The starting design is a nanobody that sits against a helix and the following loop of a putative pterin-4-alpha-carbinolamine dehydratase from Pseudomonadota.

Target sequence: MIHKLTSEERATQIAALHGWQAATGRDAIQRQFKFADFNEAFGFMTRVAIKAQEMDHHPEWFNVYDKVEITLSTHEANGVTERDIRLAAFIDSITA

Starting nanobody: QVQLQESGGGVVGPGGSLRLACAFSGRIDSSYNIAWFRQTPGEERDFVAAISLKRGITSYGDFVEGRFTITRDNAKNTVNLQMNFLKPEDTADYYCAALRLLSPGLPETYWGQGTQVTVSS

The two are predicted to dock like this:
């Protein structure tokens, strides 16, 4: 059984990530991205999708042209878990 | 060794401004973020703001609402928190921290000793 992070654990790990923040009104983390064009945005989404499928842990996300918004939460835990942090850290590693 | 020293706390009236500084030294490289947290007695520490040392990426807690700005002075190894439009509910001990993830779920965190901010009428 996967455990939901405490508020302090979530705050500390958000602070250790890059540009992620708590979502308003729910136990989730989110980050907004802007790319040079759609090809770069879609390529980024493709890399995230491959990792997400490997983890069997998928983001909630939205894309318009060069912008992507990603929200991470674990449905079965009704909140942020280590799996969300793991996917967020992967995303950080490919956007640096 | 990682050393963090906060300064700039004090007493200010509602609507006022303060500028906190965090001087950091020791074994800190670009893999760390520098962050500010705050705490009132009997409560958890709340995330205020963070800046990555590698790319300067910033993030803020929801309650900040555009009132605070975190910046880095690379020449002085200092991270500053400019706090504007202060409210009584901003009264707290403010802590500087240096943080990184060793792996997902395993943060490495170093804390400063804190500086008190009091907003009173």
């Amino acid at each position: 059984m996967i455990h939901k992070l405490t508020s302090e654990e979530r705050a500390t790990q958000i602070a250790a990530l890059h540009g992620w923040q708590a979502a308003t009104g729910r136990d989730a983390i989110q980050r907004q991205f802007k790319f040079a064009d759609f090809n770069e945005a879609f390529g980024f989404m493709t890399r995230v999708a491959i990792k997400a499928q490997e983890m069997d842990h998928h983001p909630e996300w939205f894309n318009v042209y060069d912008k992507v918004e990603i929200t991470l939460s674990t449905h079965e835990a009704n909140g942020v878990t280590e799996r969300d942090i793991r996917l967020a850290a992967f995303i950080d590693s490919i956007t640096a | 060794q990682v050393q963090l020293q906060e300064s700039g706390g004090g007493v200010v009236g509602p609507g006022g401004s303060l500028r906190l500084a965090c001087a950091f030294s020791g074994r800190i490289d670009s893999s760390y973020n520098i962050a500010w947290f705050r705490q009132t007695p009997g409560e958890e520490r709340d995330f205020v703001a963070a800046i990555s040392l590698k790319r300067g990426i910033t993030s803020y807690g929801d309650f900040v609402e555009g009132r605070f700005t975190i910046t880095r002075d690379n020449a002085k190894n200092t991270v500053n928190l400019q706090m504007n439009f202060l409210k009584p509910e901003d009264t707290a001990d403010y802590y500087c921290a240096a943080l990184r993830l060793l792996s997902p779920g395993l943060p490495e965190t170093y804390w400063g000793q804190g500086t008190q901010v009091t907003v009173s009428s």

Residues are numbered sequentially along each chain, without an antibody numbering scheme. Every structure here is a computational estimate, as is every gain, loss or lack of change.

The binder's framework residues F37 and F47 cover target A11, I14 and A15, while N33 in CDR1 hydrogen-bonds to the backbone of target A15, A16 and L17. CDR2 lies along target H18 and G19 and reaches the C-terminus. CDR3 covers target T12 to L17 and extends to I85 and R86 on a second helix. Each trial makes its swaps in the template, the best design so far.

## Trial 1: N33L and S59F

With N33L in CDR1 and S59F in CDR2, the design ranks far worse. No reliable pose emerges, so the new contacts are unknown. Leucine cannot replace the hydrogen bonds from binder N33 to the target backbone, and phenylalanine adds bulk where S59 rests on target G19. Either could be responsible.

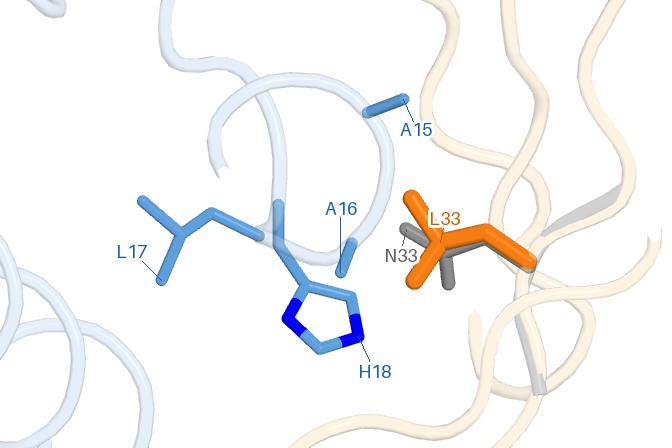
N33L near target A15 to H18, with the variant laid onto the earlier pose, the old side chain in gray, the new one in orange and the target in blue. Throughout, dashed lines are the polar contacts of just the one model drawn; the text follows the consensus of the predictions, so the two can differ.

## Trial 2: K54R and P107I

K54R in CDR2 and P107I in CDR3 leave the ranking about the same. Neither side chain at binder position 54 holds a steady contact. I107 keeps the proline's packing on target T12 and Q13 and adds A16, but binder L101 loses target A16 and L17, and binder P104 loses target I85. The gain and losses may cancel, and the template stays.

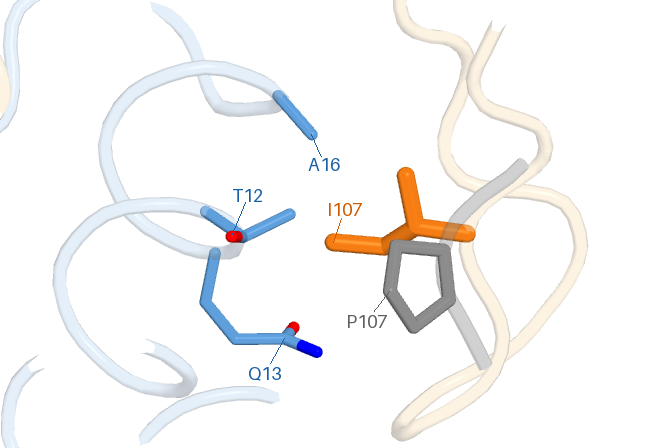
P107I beside target T12, Q13 and A16.

## Trial 3: G105I and P107R

The calculation strongly disfavors the CDR3 pair G105I and P107R. Binder I105 reaches target E82 but lacks the glycine's backbone hydrogen bond to target Q13. Binder R107 hydrogen-bonds to target T12 but gives up the proline's packing on Q13. Both swaps thus loosen the hold on Q13, a plausible cause of the drop.

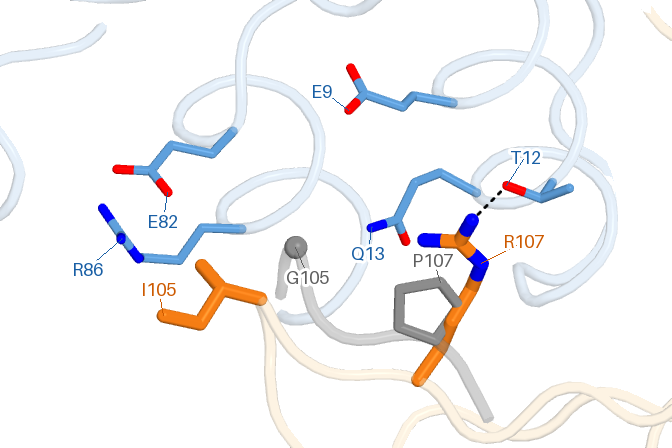
G105I and P107R among target E9, T12, Q13, E82 and R86.

## Trial 4: S52R and S59Q

S52R and S59Q, both in CDR2, make the modelled interaction weaker. The longer side chains add hydrogen bonds, from R52 to target H18 and from Q59 to the backbone of target I14 and W20. However, binder A50, I57 and L99 lose their packing on target A15, H18 and T12, respectively. The new bonds may come at the price of a close fit.

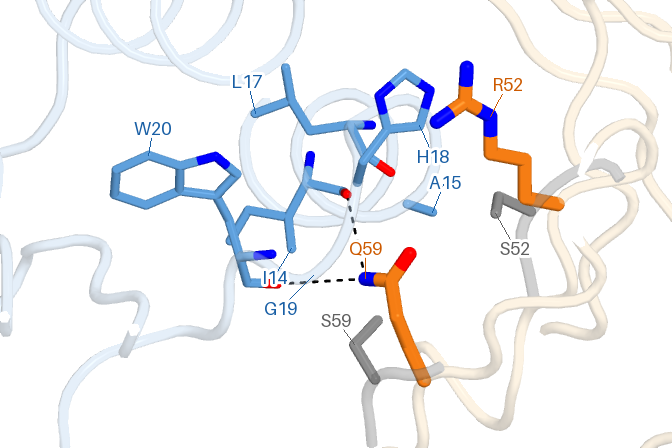
S52R and S59Q beside target I14, A15 and L17 to W20.

## Trial 5: I57N and L101R

The design carrying I57N in CDR2 and L101R in CDR3 ranks better and becomes the template. Binder L101 only packed on target Q13, A16 and L17, whereas R101 hydrogen-bonds to both the side chain and backbone of Q13. Binder N57 merely grazes target H18, where isoleucine packed, though binder S52 gains a hydrogen bond to it. Binder P104 leaves the second helix. Arginine's bonds look like the main benefit, but the swaps are not tested separately.

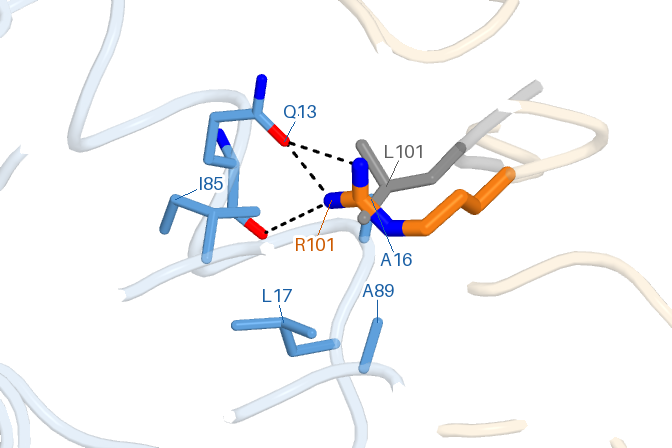
L101R with target Q13, A16, L17, I85 and A89.

## Trial 6: S59N and P104G

After S59N and P104G, the nanobody is expected to be a weaker binder. In this template, binder S59 packs on target G19 and Q21 and hydrogen-bonds to the W20 backbone. N59 keeps that bond but shifts its packing from Q21 to W20, and binder F37 loses target T12. Binder position 104 has no stable contact either way, though glycine could make CDR3 floppier.

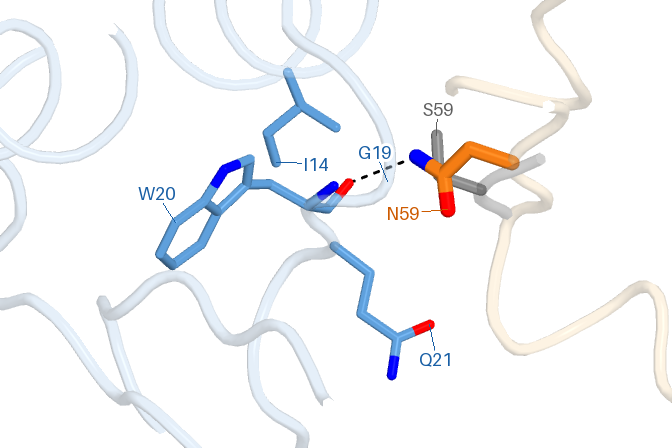
S59N next to target I14, G19, W20 and Q21.

## Trial 7: R55K and T58I

The CDR2 swaps R55K and T58I make little difference to the ranking, and neither is kept. Binder K55 packs on target A96 as arginine did, without the close approach to the like-charged target R31. Binder residue 58 only brushes target G19 and Q21 before and after. These side chains at the edge of the interface seem tolerant of such changes.

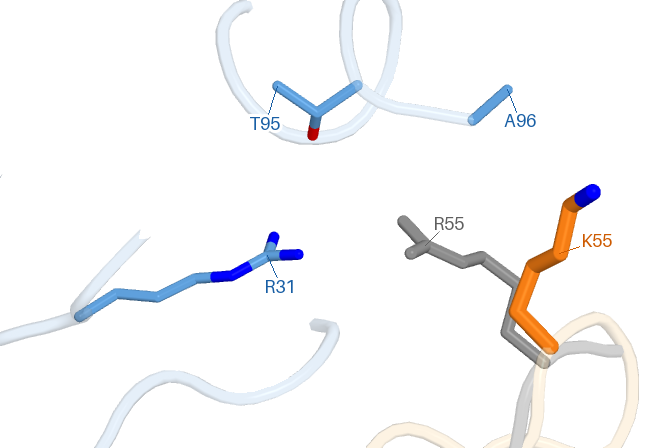
R55K near target R31, T95 and A96.

## Trial 8: A35L and S59G

A35L in CDR1 together with S59G ranks far worse. The model finds no dependable pose. Binder A35 lies just within reach of target A15, so leucine may crowd the helix, while glycine removes the serine side chain that fitted against target G19 to Q21. Both explanations remain guesses.

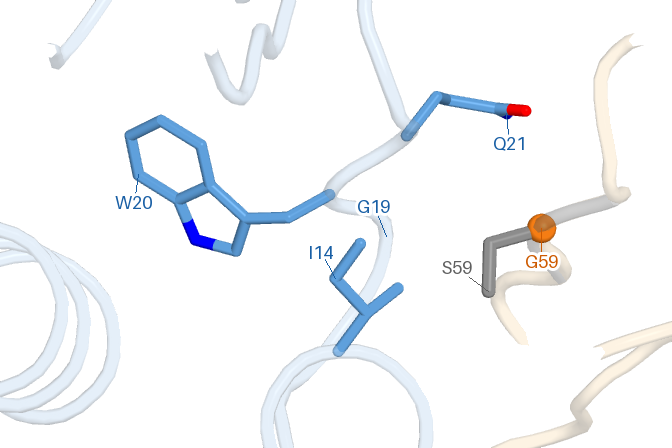
S59G near target I14 and G19 to Q21, with the variant laid onto the earlier pose.

## Trial 9: R101Y and L106K

The calculation is roughly indifferent to R101Y and L106K in CDR3, so the template stands. Binder Y101 gives up arginine's hydrogen bonds to target Q13 and packs on target I85 and A89 instead. Binder residue 106 stays at the fringe of Q13. An aromatic ring reaching the second helix can apparently make up for the lost bonds.

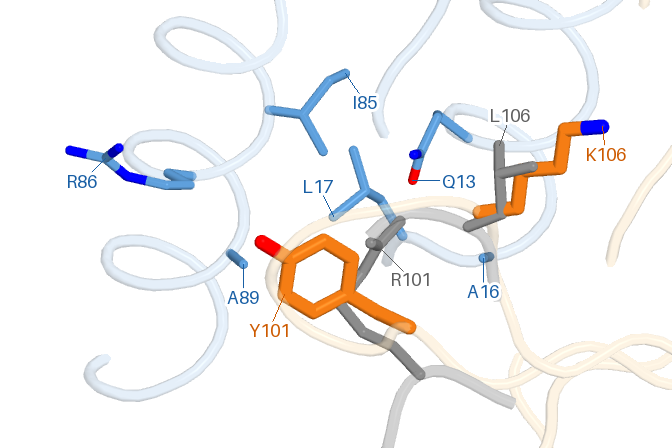
R101Y and L106K with target Q13, A16, L17, I85, R86 and A89.

## Trial 10: S59Q and P107W

Combining S59Q with P107W makes the modelled interaction much weaker. The pose is too uncertain to read contacts from. Binder S59 fitted against the target's G19 loop, and binder P107 against target T12 and A16. Both replacements are larger, and tryptophan in particular may not fit against the helix.

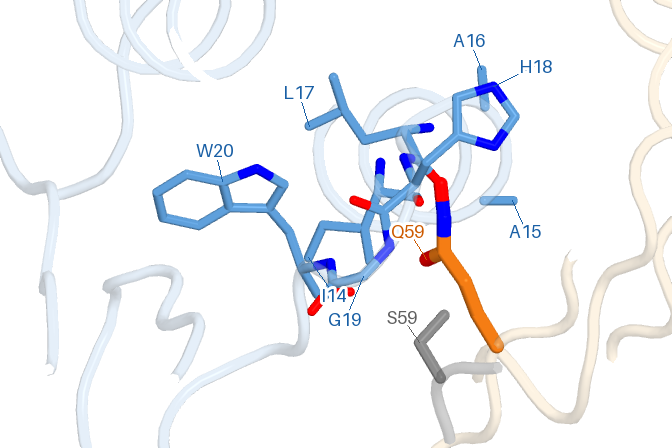
S59Q with target I14 to W20.

## Trial 11: S59T and L99T

With S59T in CDR2 and L99T in CDR3, the design ranks worse. Binder T59 hydrogen-bonds to the backbone of target G19 instead of W20 and no longer packs on G19. The shorter, more polar binder T99 keeps target A15 and A16 but loses T12, and binder A50 comes off A15. Thinner nonpolar cover on the helix may explain the decline.

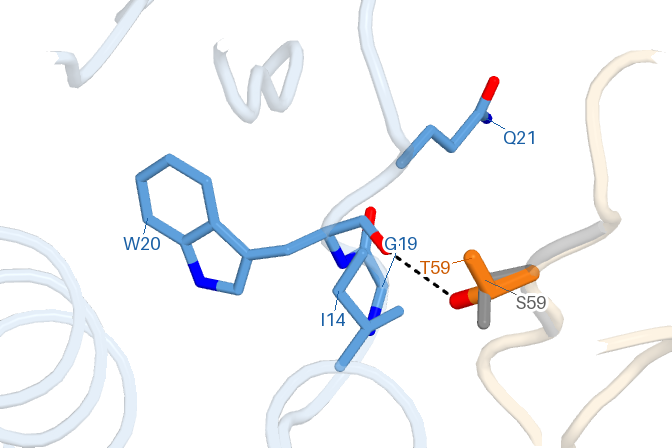
S59T beside target I14, G19, W20 and Q21.

## Trial 12: G105L and P107I

G105L and P107I are favored by the calculation, and both enter the template. Binder L105 preserves the backbone hydrogen bond to target Q13 and adds packing on target E82, I85 and R86. Binder I107 adds target Q13 to the proline's T12 and A16, and binder R101 now also lies on target L17 and A89.

CDR3 thus holds both helices. Leucine branches farther from the backbone than the isoleucine of trial 3, which may let it fit while keeping the bond, though the neighboring residues differ too.

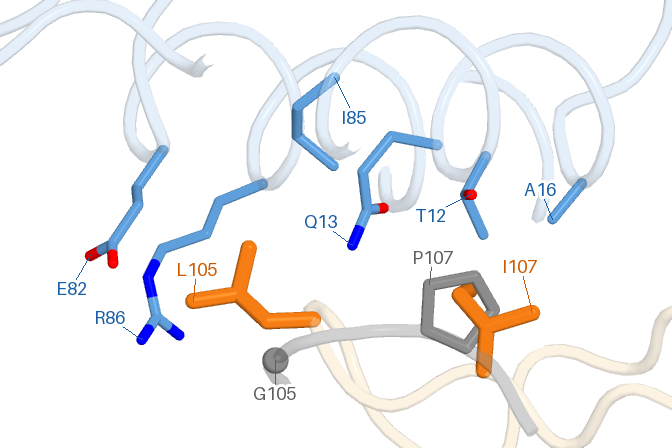
G105L and P107I against target T12, Q13, A16, E82, I85 and R86.

## Trial 13: S52T and N57L

S52T and N57L give what is expected to be a stronger binder, which becomes the template. Both binder positions pack on target H18 before and after, and binder N33 gains a hydrogen bond to the target A16 backbone. The contacts change too little to explain the result, but the added nonpolar surface may suit the histidine ring.

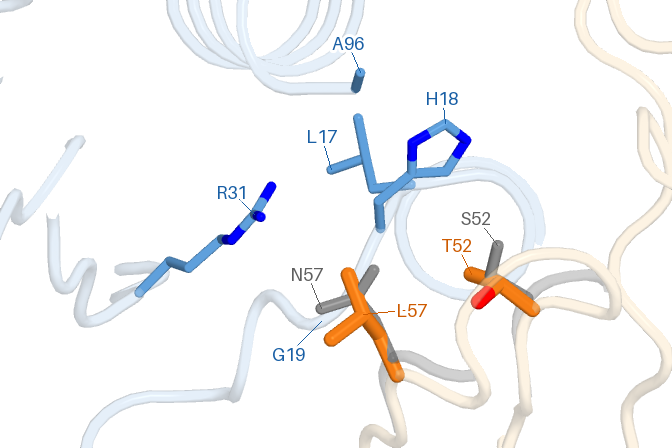
S52T and N57L around target L17, H18, G19, R31 and A96.

## Trial 14: R101I and I107Q

The pair R101I and I107Q ranks far worse. Binder I101 packs on target A16 and L17, but cannot hydrogen-bond to Q13 through its side chain and falls short of A89. Binder Q107 hardly meets the patch of target T12, Q13 and A16 that isoleucine covered. Binder L105 also loses its backbone bond to Q13, suggesting that the whole CDR3 grip loosens.

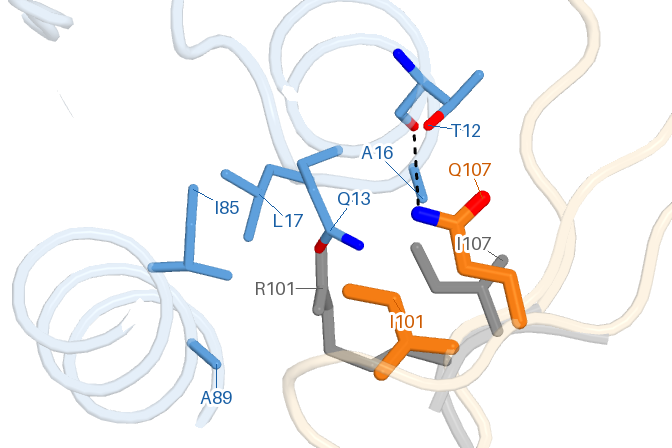
R101I and I107Q with target T12, Q13, A16, L17, I85 and A89.

## Trial 15: N33T and L105Q

The modelled interaction gets much weaker with N33T and L105Q. Binder T33 makes none of asparagine's hydrogen bonds to the backbone of target A15, A16 and L17, probably because it lacks the amide's reach. Binder Q105 loses both the bond to target Q13 and the packing on the second helix. Either loss could be costly.

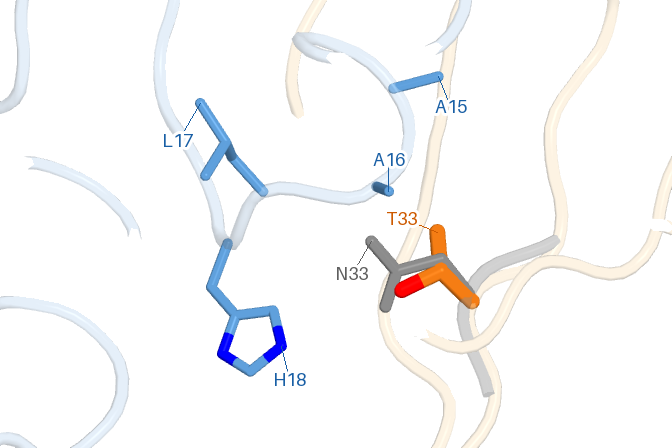
N33T beside target A15, A16, L17 and H18.

## Trial 16: L57I and R101I

L57I and R101I are heavily disfavored by the calculation. Binder I57 packs on target H18 just as leucine did, while binder I101 again loses target Q13 and A89. Binder E44 and T58 also lose hydrogen bonds, to target E8 and Q21. The recurrence points to R101I, although it is never tried alone.

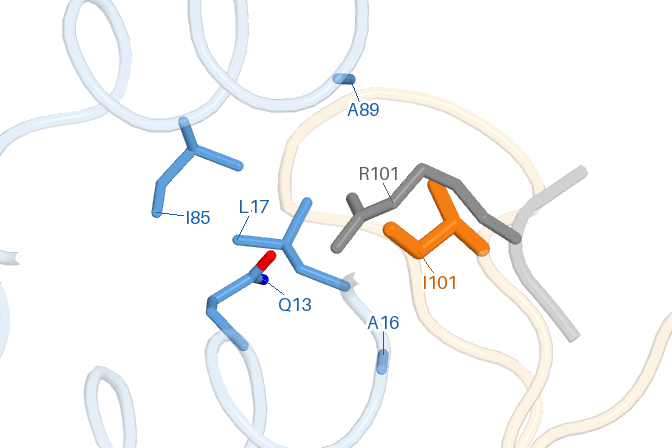
R101I with target Q13, A16, L17, I85 and A89.

## Trial 17: S59F and R101K

S59F with R101K yields a weaker predicted binder. Binder F59 spreads from target G19 onto I14, A15 and H18, but binder A50 loses target A15 and binder N33 loses its bond to target A16. Binder K101 keeps a hydrogen bond to the side chain of target Q13, but loses the one to its backbone and the packing on A89. The ring may displace its neighbors, and lysine seems only a partial substitute for arginine.

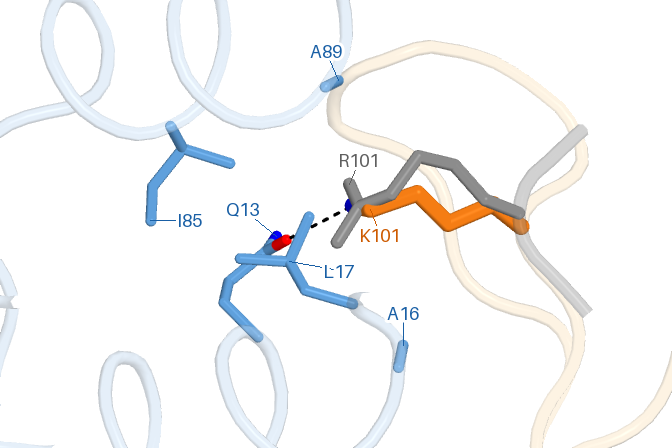
R101K with target Q13, A16, L17, I85 and A89.

## Trial 18: R55F and S59Y

The design with R55F and S59Y ranks worse. Binder F55 avoids the like charge of target R31 and still packs on target A96, but loses the hydrogen bond to its backbone. Binder Y59 adds packing on target I14 and H18 and bonds to the backbone of I14, A15 and L17. Yet binder N33, A50 and T58 lose contacts with target A16, A15 and Q21, respectively, so a large residue at 59 again seems to disturb the surrounding fit.

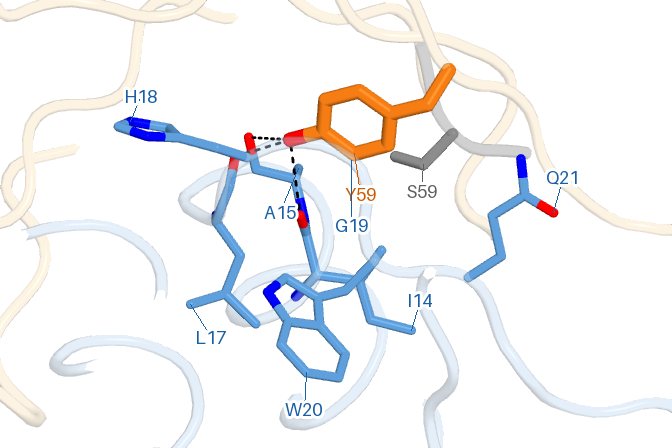
S59Y among target I14, A15 and L17 to Q21.

## The final design

The best design is the one from trial 13. It differs from the start by S52T, I57L, L101R, G105L and P107I, ranks far better, and has a confidently predicted interface.

Final nanobody: QVQLQESGGGVVGPGGSLRLACAFSGRIDSSYNIAWFRQTPGEERDFVAAITLKRGLTSYGDFVEGRFTITRDNAKNTVNLQMNFLKPEDTADYYCAALRRLSPLLIETYWGQGTQVTVSS

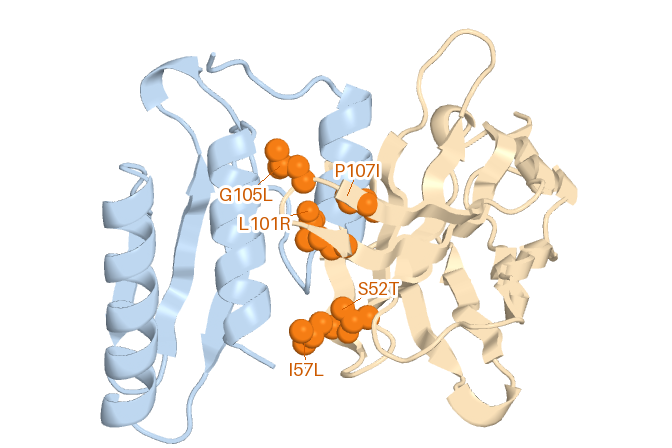
The whole final complex, with the target in pale blue, the binder in pale orange and the side chains that differ from the start as orange spheres.

## What this target wants

The predictions favor nonpolar cover over the target helix from A11 to A16, supplied by binder F37, F47, A50, L99 and I107. They also favor asparagine at binder 33, bonding to the backbone where that helix ends.

Target Q13 and the second helix anchor CDR3. Binder 101 does best with a side chain that bonds to Q13 or reaches I85 or A89, as arginine and tyrosine can, and the final arginine does both. Leucine at binder 105 packs on the second helix while keeping its backbone bond to Q13. In CDR2, the favored arrangement is threonine at 52 and leucine at 57 against target H18, with serine at 59 against G19.

The calculations argue against replacing binder S59, since every design that does so ranks worse. They also disfavor designs with isoleucine at 101, isoleucine or glutamine at 105, or arginine, glutamine or tryptophan at 107. All swaps come in pairs, so these individual preferences are inferences. Extra hydrogen bonds do not appear to help when they cost the packing around them.